Scientist: The target is a phosphoglucosamine mutase/phosphomannomutase from Alphaproteobacteria, possibly just one domain.

Target sequence: MNNFNLIVNQNGFREYDARWLYPDDINLEGIKHLGMGLGTQIVSRTKKNPRVVVGHDYRSYSEDIKKSLIEGLIQAGCAVEDVGLSLSPMVYFAQFELDADAVAMVTASHNENGWTGVKMGIEKALTHAPEEMAELKDIVLNQKFKLDQGSYKEIKGFKEIYTNDLVSKNKIKKKLKQ

Starting minibinder: GFIEELFEEAREKAKEVLTEEQMKIYDYMMEDFRYEVEYFAENFNPSQEEIRNMVRAARNFLIFMQFVLEKQAEEAQQ

Computed backbone of the complex, before any changes:
Amino acid sequence: MNNFNLIVNQNGFREYDARWLYPDDINLEGIKHLGMGLGTQIVSRTKKNPRVVVGHDYRSYSEDIKKSLIEGLIQAGCAVEDVGLSLSPMVYFAQFELDADAVAMVTASHNENGWTGVKMGIEKALTHAPEEMAELKDIVLNQKFKLDQGSYKEIKGFKEIYTNDLVSKNKIKKKLKQ
Amino acid sequence: GFIEELFEEAREKAKEVLTEEQMKIYDYMMEDFRYEVEYFAENFNPSQEEIRNMVRAARNFLIFMQFVLEKQAEEAQQ
């Protein structure tokens, strides 16, 4: 492996999330750039060394993509809390339970195998707003990164907490229409 | 099938308490989750009860978070 090519197709930045064919439309170096850009954005909108929860879905390639995304987030100064193999709602729940400043989930969800993507939210938002996506696109494509020293921590056992807290304890009671 | 029916049931209950705007975010999140559950079911052979609990937990969380976000927006306007 002599040189890394940077591939990050501009059309992968969508209205509320980011999606690409992997590795043709974004490669691991492109994902690292996405992480540096997202980390830069999170810092600018929150604070120095923000805490960011990250997870990945069951696709065979998603763990490698998450690792590259995390590398970028760390280089932008984020304190990454990695919940590992998860489901999208579990990662958002983890942001709430851990009181993190942002969340990122590596998933291409409704796309066929061969796709990847990242769902993102800042300060407990359930999704990026379109202006946040446009800002991120600009930071990544024009490499407007602000580097800082981040950190990494693995969080274990969160799937069990999710199931126990939301299903068995019935934390949210809603009166349904009679 | 079974998984489709669970997501339809969850959605109908969410519609009873969420606005149309909130349902857009709900649908966005649950569409992705449905593919995750289908992959999980094909590869890990979970029980029907386990799948049902995953879907119900996701619905309840998304409803709860919409309430939290409403409260934060109201406080920011004060």

What is the site like?

Colleague: It spans helices, strands and loops, mixing hydrophobic and polar side chains. The binder's second and third helices lie against it. Every structure and outcome here is computed, not measured.

Scientist: The binder's Phe64 rests against the target's Phe96 and Ile172. Is the F64V mutant better, worse or equivalent?

Colleague: Equivalent, by prediction. Valine trades those partners for the target's Lys175, so the ring seems dispensable. The starting design remains our template, the best so far.

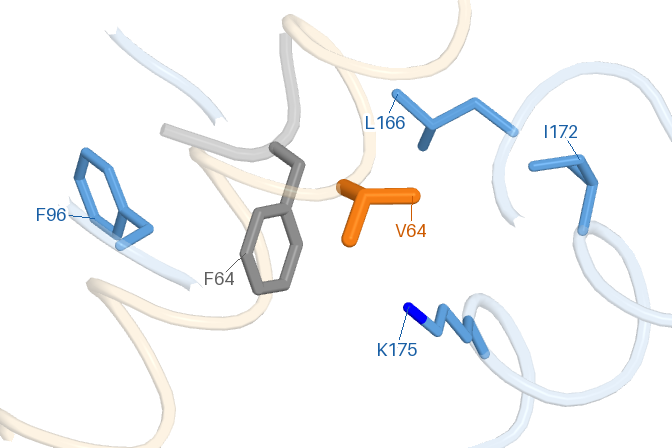
F64V near target Phe96, Ile172 and Lys175, with the old side chain gray, the new orange and target residues blue. Throughout, dashed lines are the polar contacts of just the one model drawn; the text goes by what most predictions agree on, which may be fewer bonds.

Scientist: What is your verdict on M29K with R59M? Our Met29 touches the target's Tyr92 and Lys119, while our Arg59 has no steady partner.

Colleague: Neutral; predicted binding is flat. Lys29 hydrogen-bonds to Tyr92 and the target's Leu126 backbone, perhaps only replacing the lost packing. Met59 finds no steady partner either.

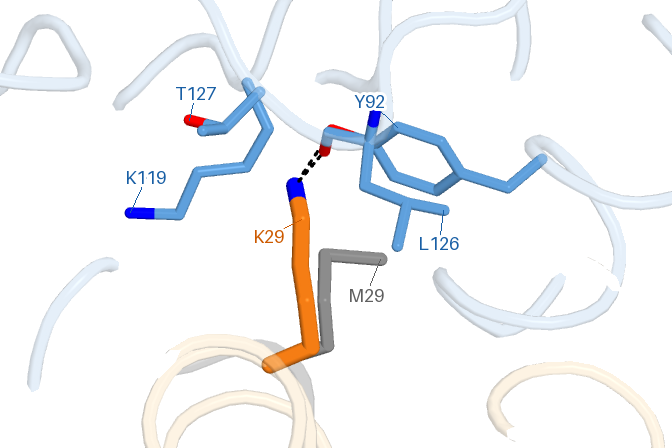
M29K beside target Tyr92, Lys119 and Leu126.

Scientist: Would N53I loosen the hold? Our Asn53 only grazes the target's Val167.

Colleague: No, the modelled hold is about unchanged. Isoleucine settles against the target's Thr163, apparently too small a gain to matter.

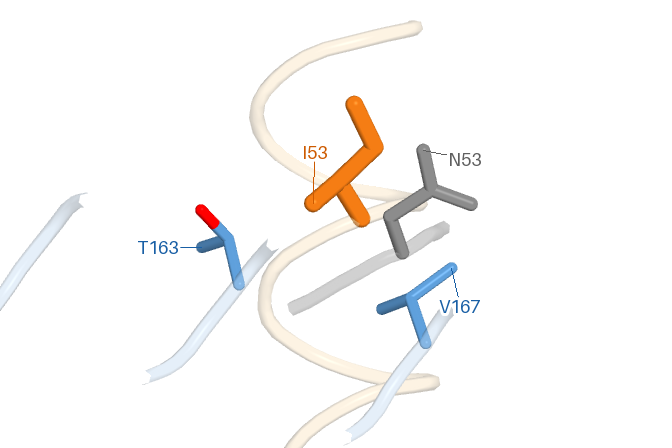
N53I beside target Thr163 and Val167.

Scientist: Our Ile25 just brushes the target's Leu126. Does I25V weaken or strengthen the association?

Colleague: Neither, in the prediction. Valine brushes it too, suggesting a peripheral position. None of these swaps is kept.

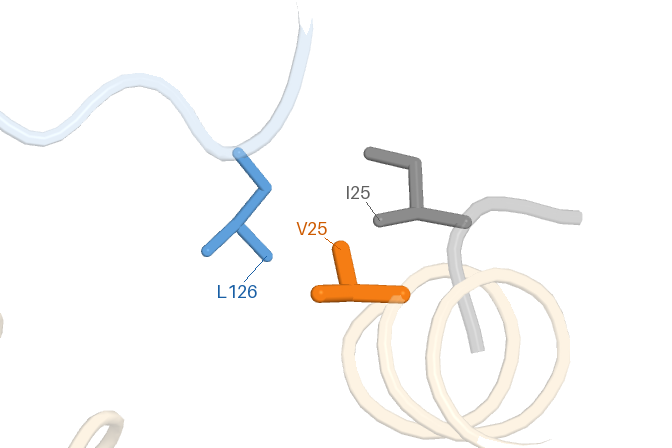
I25V near target Leu126.

Scientist: Evaluate M54L, where our methionine lies against the target's Leu87.

Colleague: A better binder, as computed, and the new template. Leucine keeps the same partner, so contacts don't explain the gain. Its less flexible side chain may cost less to fix in place.

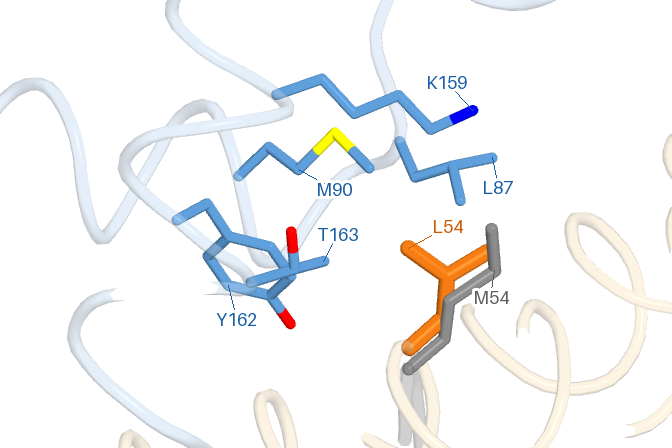
M54L among target Leu87, Lys159 and Tyr162.

Scientist: In this template our Phe64 leans on the target's Phe96. Your verdict on F64L?

Colleague: Neutral for predicted binding. Leucine meets the target's Ile172, Lys175 and Leu176 instead. As with valine, a smaller hydrophobic residue seems to find substitute partners. Phe64 stays.

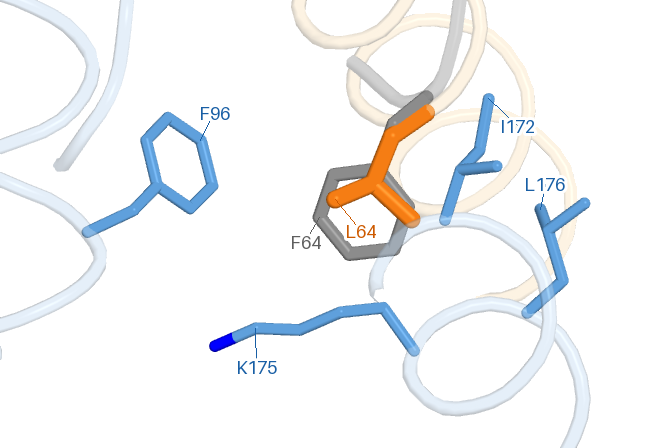
F64L among target Phe96, Ile172, Lys175 and Leu176.

Scientist: Would D32W with L62K loosen the hold? Our Asp32 forms salt bridges with the target's Arg19 and Lys119, touches Ser109, hydrogen-bonds to His110 and sits near the like-charged Asp17. Our Leu62 hardly reaches Leu126.

Colleague: Yes, the predicted hold is far looser, and no reliable binding arrangement emerges. Tryptophan may crowd a polar spot while removing its salt bridges, or lysine may put charge near hydrophobic surface. Either swap could be responsible.

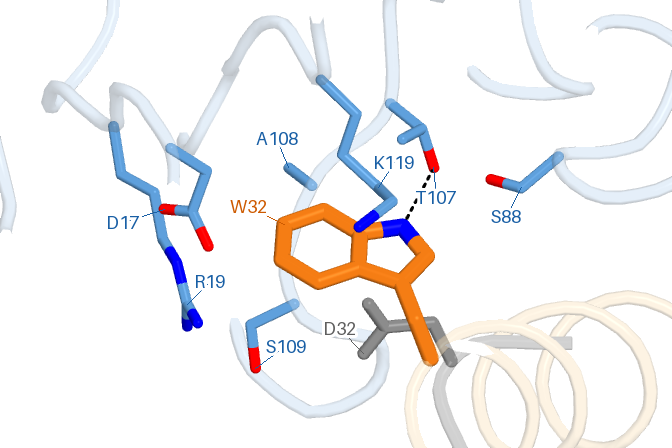
D32W near target Asp17, Arg19, Ser109 and Lys119.

Scientist: Does L62Y with Q72K weaken or strengthen the association? Our Leu62 has only that glancing contact, and our Gln72 has nothing steady.

Colleague: It strengthens it greatly in the model, and both swaps enter the template. Tyr62 lies against the target's Pro89 and Tyr92, while Lys72 forms a salt bridge with its Glu123. Our Asp32 leaves Asp17 and Arg19 and hydrogen-bonds to Ser109, and our Glu36 pairs with Lys119. Added packing and charge pairing could both contribute.

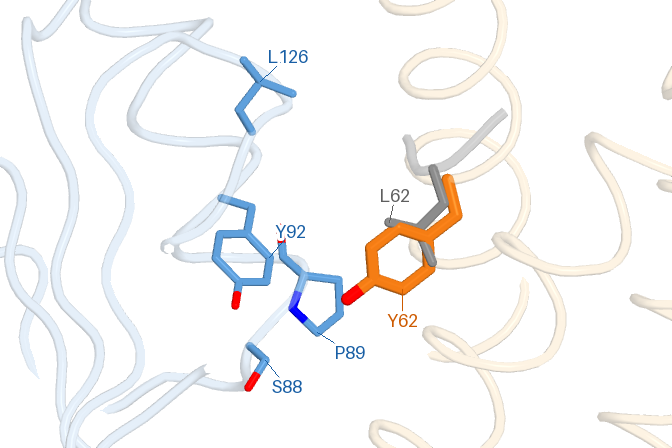
L62Y beside target Pro89, Tyr92 and Leu126.

Scientist: Our Asp32 now holds the target's Ser109 and Lys119. Is D32E better, worse or equivalent?

Colleague: The mutant is predicted to be equivalent. Glutamate keeps both partners, though it approaches the target's Asp17 and our Glu36 loses its salt bridge. Either acid seems to serve, and Asp32 stays.

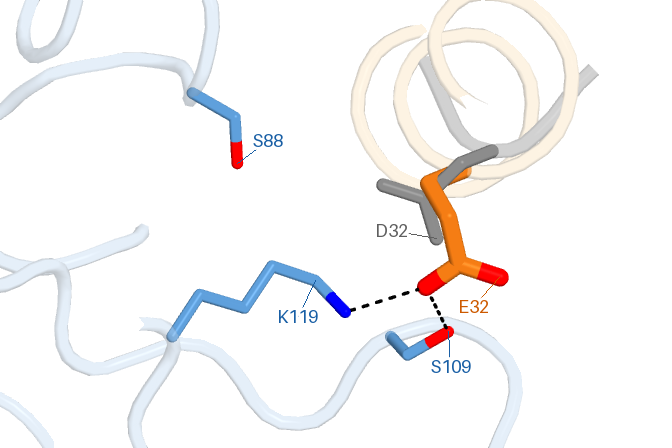
D32E near target Ser88, Ser109 and Lys119.

Scientist: What about Y39P? Our tyrosine sits against the target's Tyr58 and Arg59.

Colleague: Favourable; predicted binding goes up, making this the template. Proline still touches Tyr58. Our Phe40 moves from Tyr58 onto the target's Leu85 and Leu87, and our Phe44 also reaches Leu85. Proline often disrupts helices, but here losing bulk or bending the helix may seat those rings better.

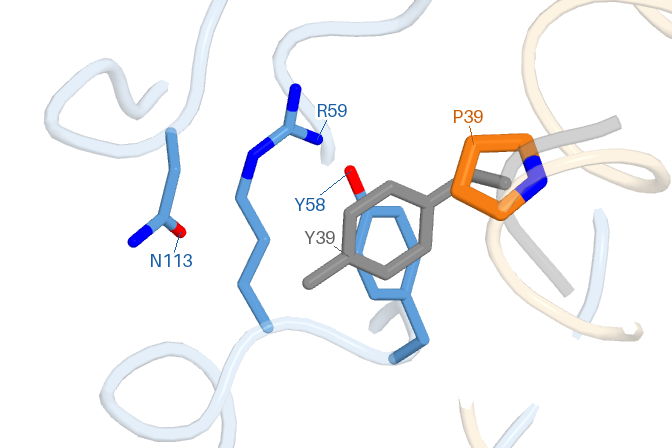
Y39P beside target Tyr58 and Arg59.

Scientist: Would F44R loosen the hold? Our Phe44 covers the target's Tyr58 and Leu85.

Colleague: Yes, the computed hold loosens. Arginine keeps both partners and even hydrogen-bonds to the Tyr58 backbone, but a flexible, charged chain probably suits this hydrophobic patch less than a ring does.

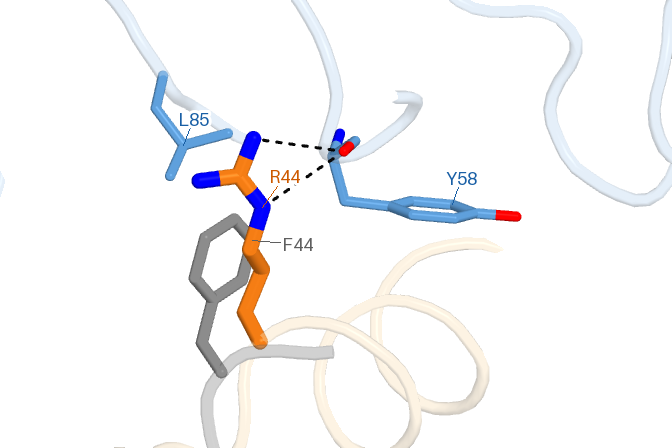
F44R against target Tyr58 and Leu85.

Scientist: Our Phe67 touches the target's Leu176. Does F67I weaken or strengthen the association?

Colleague: It is predicted to do neither. Isoleucine makes the same contact, so hydrophobic character may be enough. The template stands.

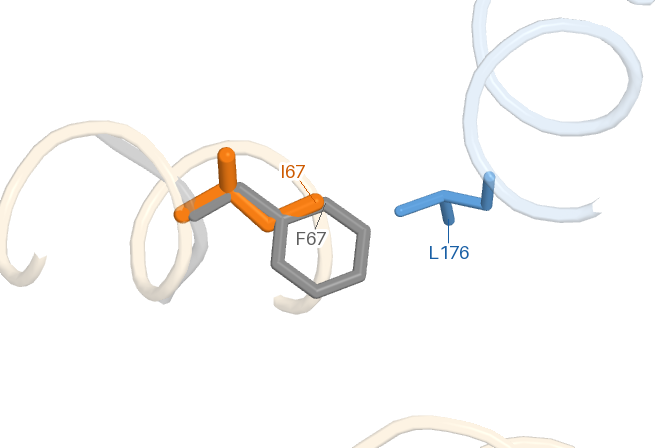
F67I beside target Leu176.

Scientist: Evaluate P39Q, given that our proline rests on the target's Tyr58.

Colleague: Equivalent in the model, so Pro39 stays. Glutamine also touches Tyr58, though our Phe40 loses Leu85. The earlier gain may therefore owe more to removing tyrosine than to anything unique to proline.

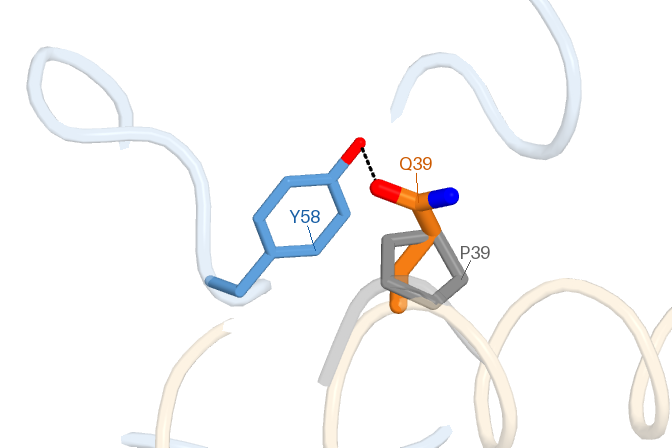
P39Q beside target Tyr58.

Scientist: Your verdict on E36D with A57L? Our Glu36 hydrogen-bonds to the target's Ser88, both side chain and backbone, and pairs with Lys119. Our Ala57 nestles against Tyr162, Thr163 and Leu166.

Colleague: Very unfavourable; predicted binding falls sharply. The shorter Asp36 loses those bonds, touching Leu87 and lying near the target's like-charged Asp57. Our Leu57 retains only Leu166, and our Leu54 loses Leu87. Lost reach and added bulk are both plausible causes.

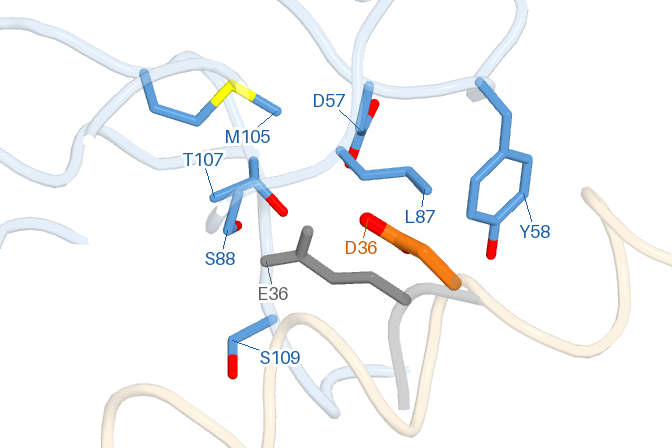
E36D near target Asp57, Leu87 and Ser88.

Scientist: Our Phe40 lies across the target's Leu85 and Leu87. Would F40D loosen the hold?

Colleague: Yes, drastically by prediction, and the mutant cannot be placed with confidence. Aspartate probably sacrifices the ring's packing and offers a charge that leucines cannot satisfy.

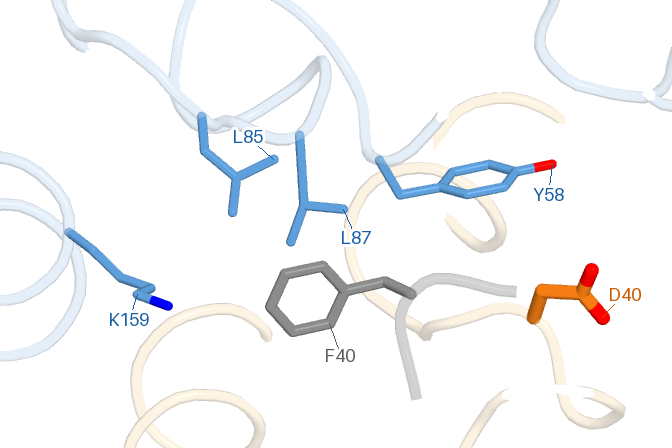
F40D laid onto the template's pose, near target Leu85 and Leu87.

Scientist: Does Y62I weaken or strengthen the association? Our Tyr62 currently rests on the target's Pro89.

Colleague: It weakens the modelled association. Isoleucine makes no steady contact, and our Val68 loses the target's Phe96. Leucine scarcely reached the target from here either, so the larger ring probably helps span the gap.

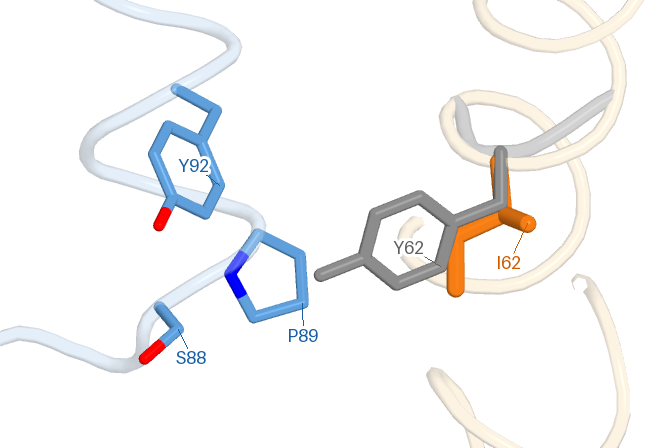
Y62I near target Ser88, Pro89 and Tyr92.

Scientist: Evaluate E36G with L69Y. Our Glu36 bonds to the target's Ser88 and Lys119, and our Leu69 touches its Ala125.

Colleague: A worse binder, as predicted. Glycine loses those bonds and only skims Leu87, while Tyr69 keeps Ala125 and adds a hydrogen bond to its backbone. Losing glutamate is the likelier cause, though neither swap is tested alone.

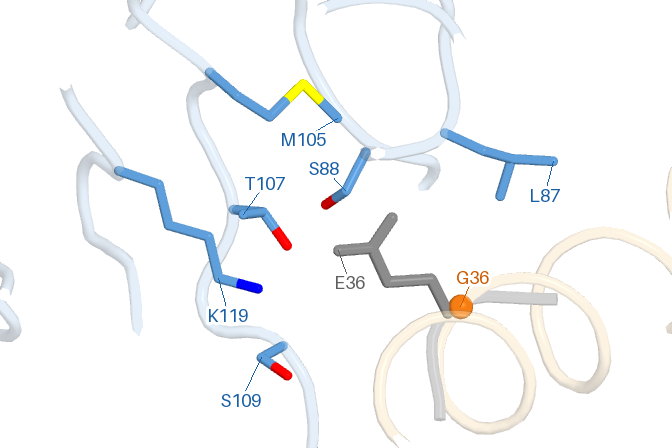
E36G near target Leu87, Ser88 and Lys119.

Scientist: Which design is best overall?

Colleague: The template carrying M54L, L62Y, Q72K and Y39P. It is predicted to bind far better than the start, with a confidently modelled interface.

Its sequence is: GFIEELFEEAREKAKEVLTEEQMKIYDYMMEDFRYEVEPFAENFNPSQEEIRNLVRAARNFYIFMQFVLEKKAEEAQQ

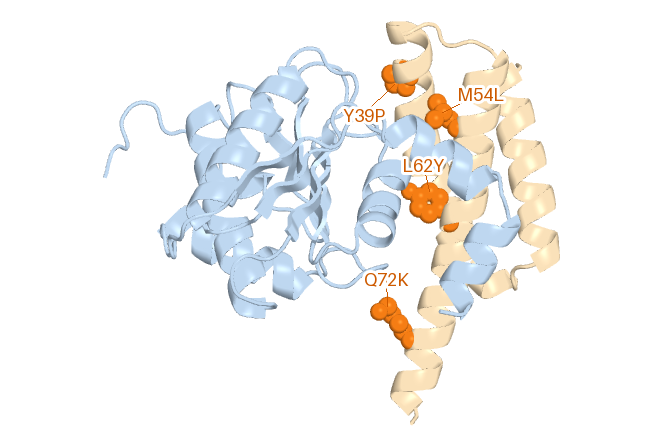
The final complex, with the target pale blue, the binder pale orange and changed side chains as orange spheres.

Scientist: So what does this target want from a binder?

Colleague: The predictions favour hydrophobic packing flanked by matched charges. On the binder's second helix, that means Phe40 and Phe44 over the target's Tyr58, Leu85 and Leu87, with proline or glutamine rather than tyrosine at 39. They also favour an acid at 32 for the target's Ser109 and Lys119, and probably glutamate's reach at 36 for Ser88.

On the third helix, they favour leucine at 54 and tyrosine at 62, over the target's Pro89. Our Phe61 lies among the target's Tyr92, Phe93 and Phe96, though it is never swapped. Lysine at 72 complements the target's Glu123, but its separate worth is unknown. Positions 64 and 67 tolerate smaller hydrophobic residues.

They argue against charge at 40 or 44 and isoleucine at 62. Shortening 36, adding bulk at 32 or 57 and placing lysine at 62 also look risky, though that evidence comes only from paired swaps.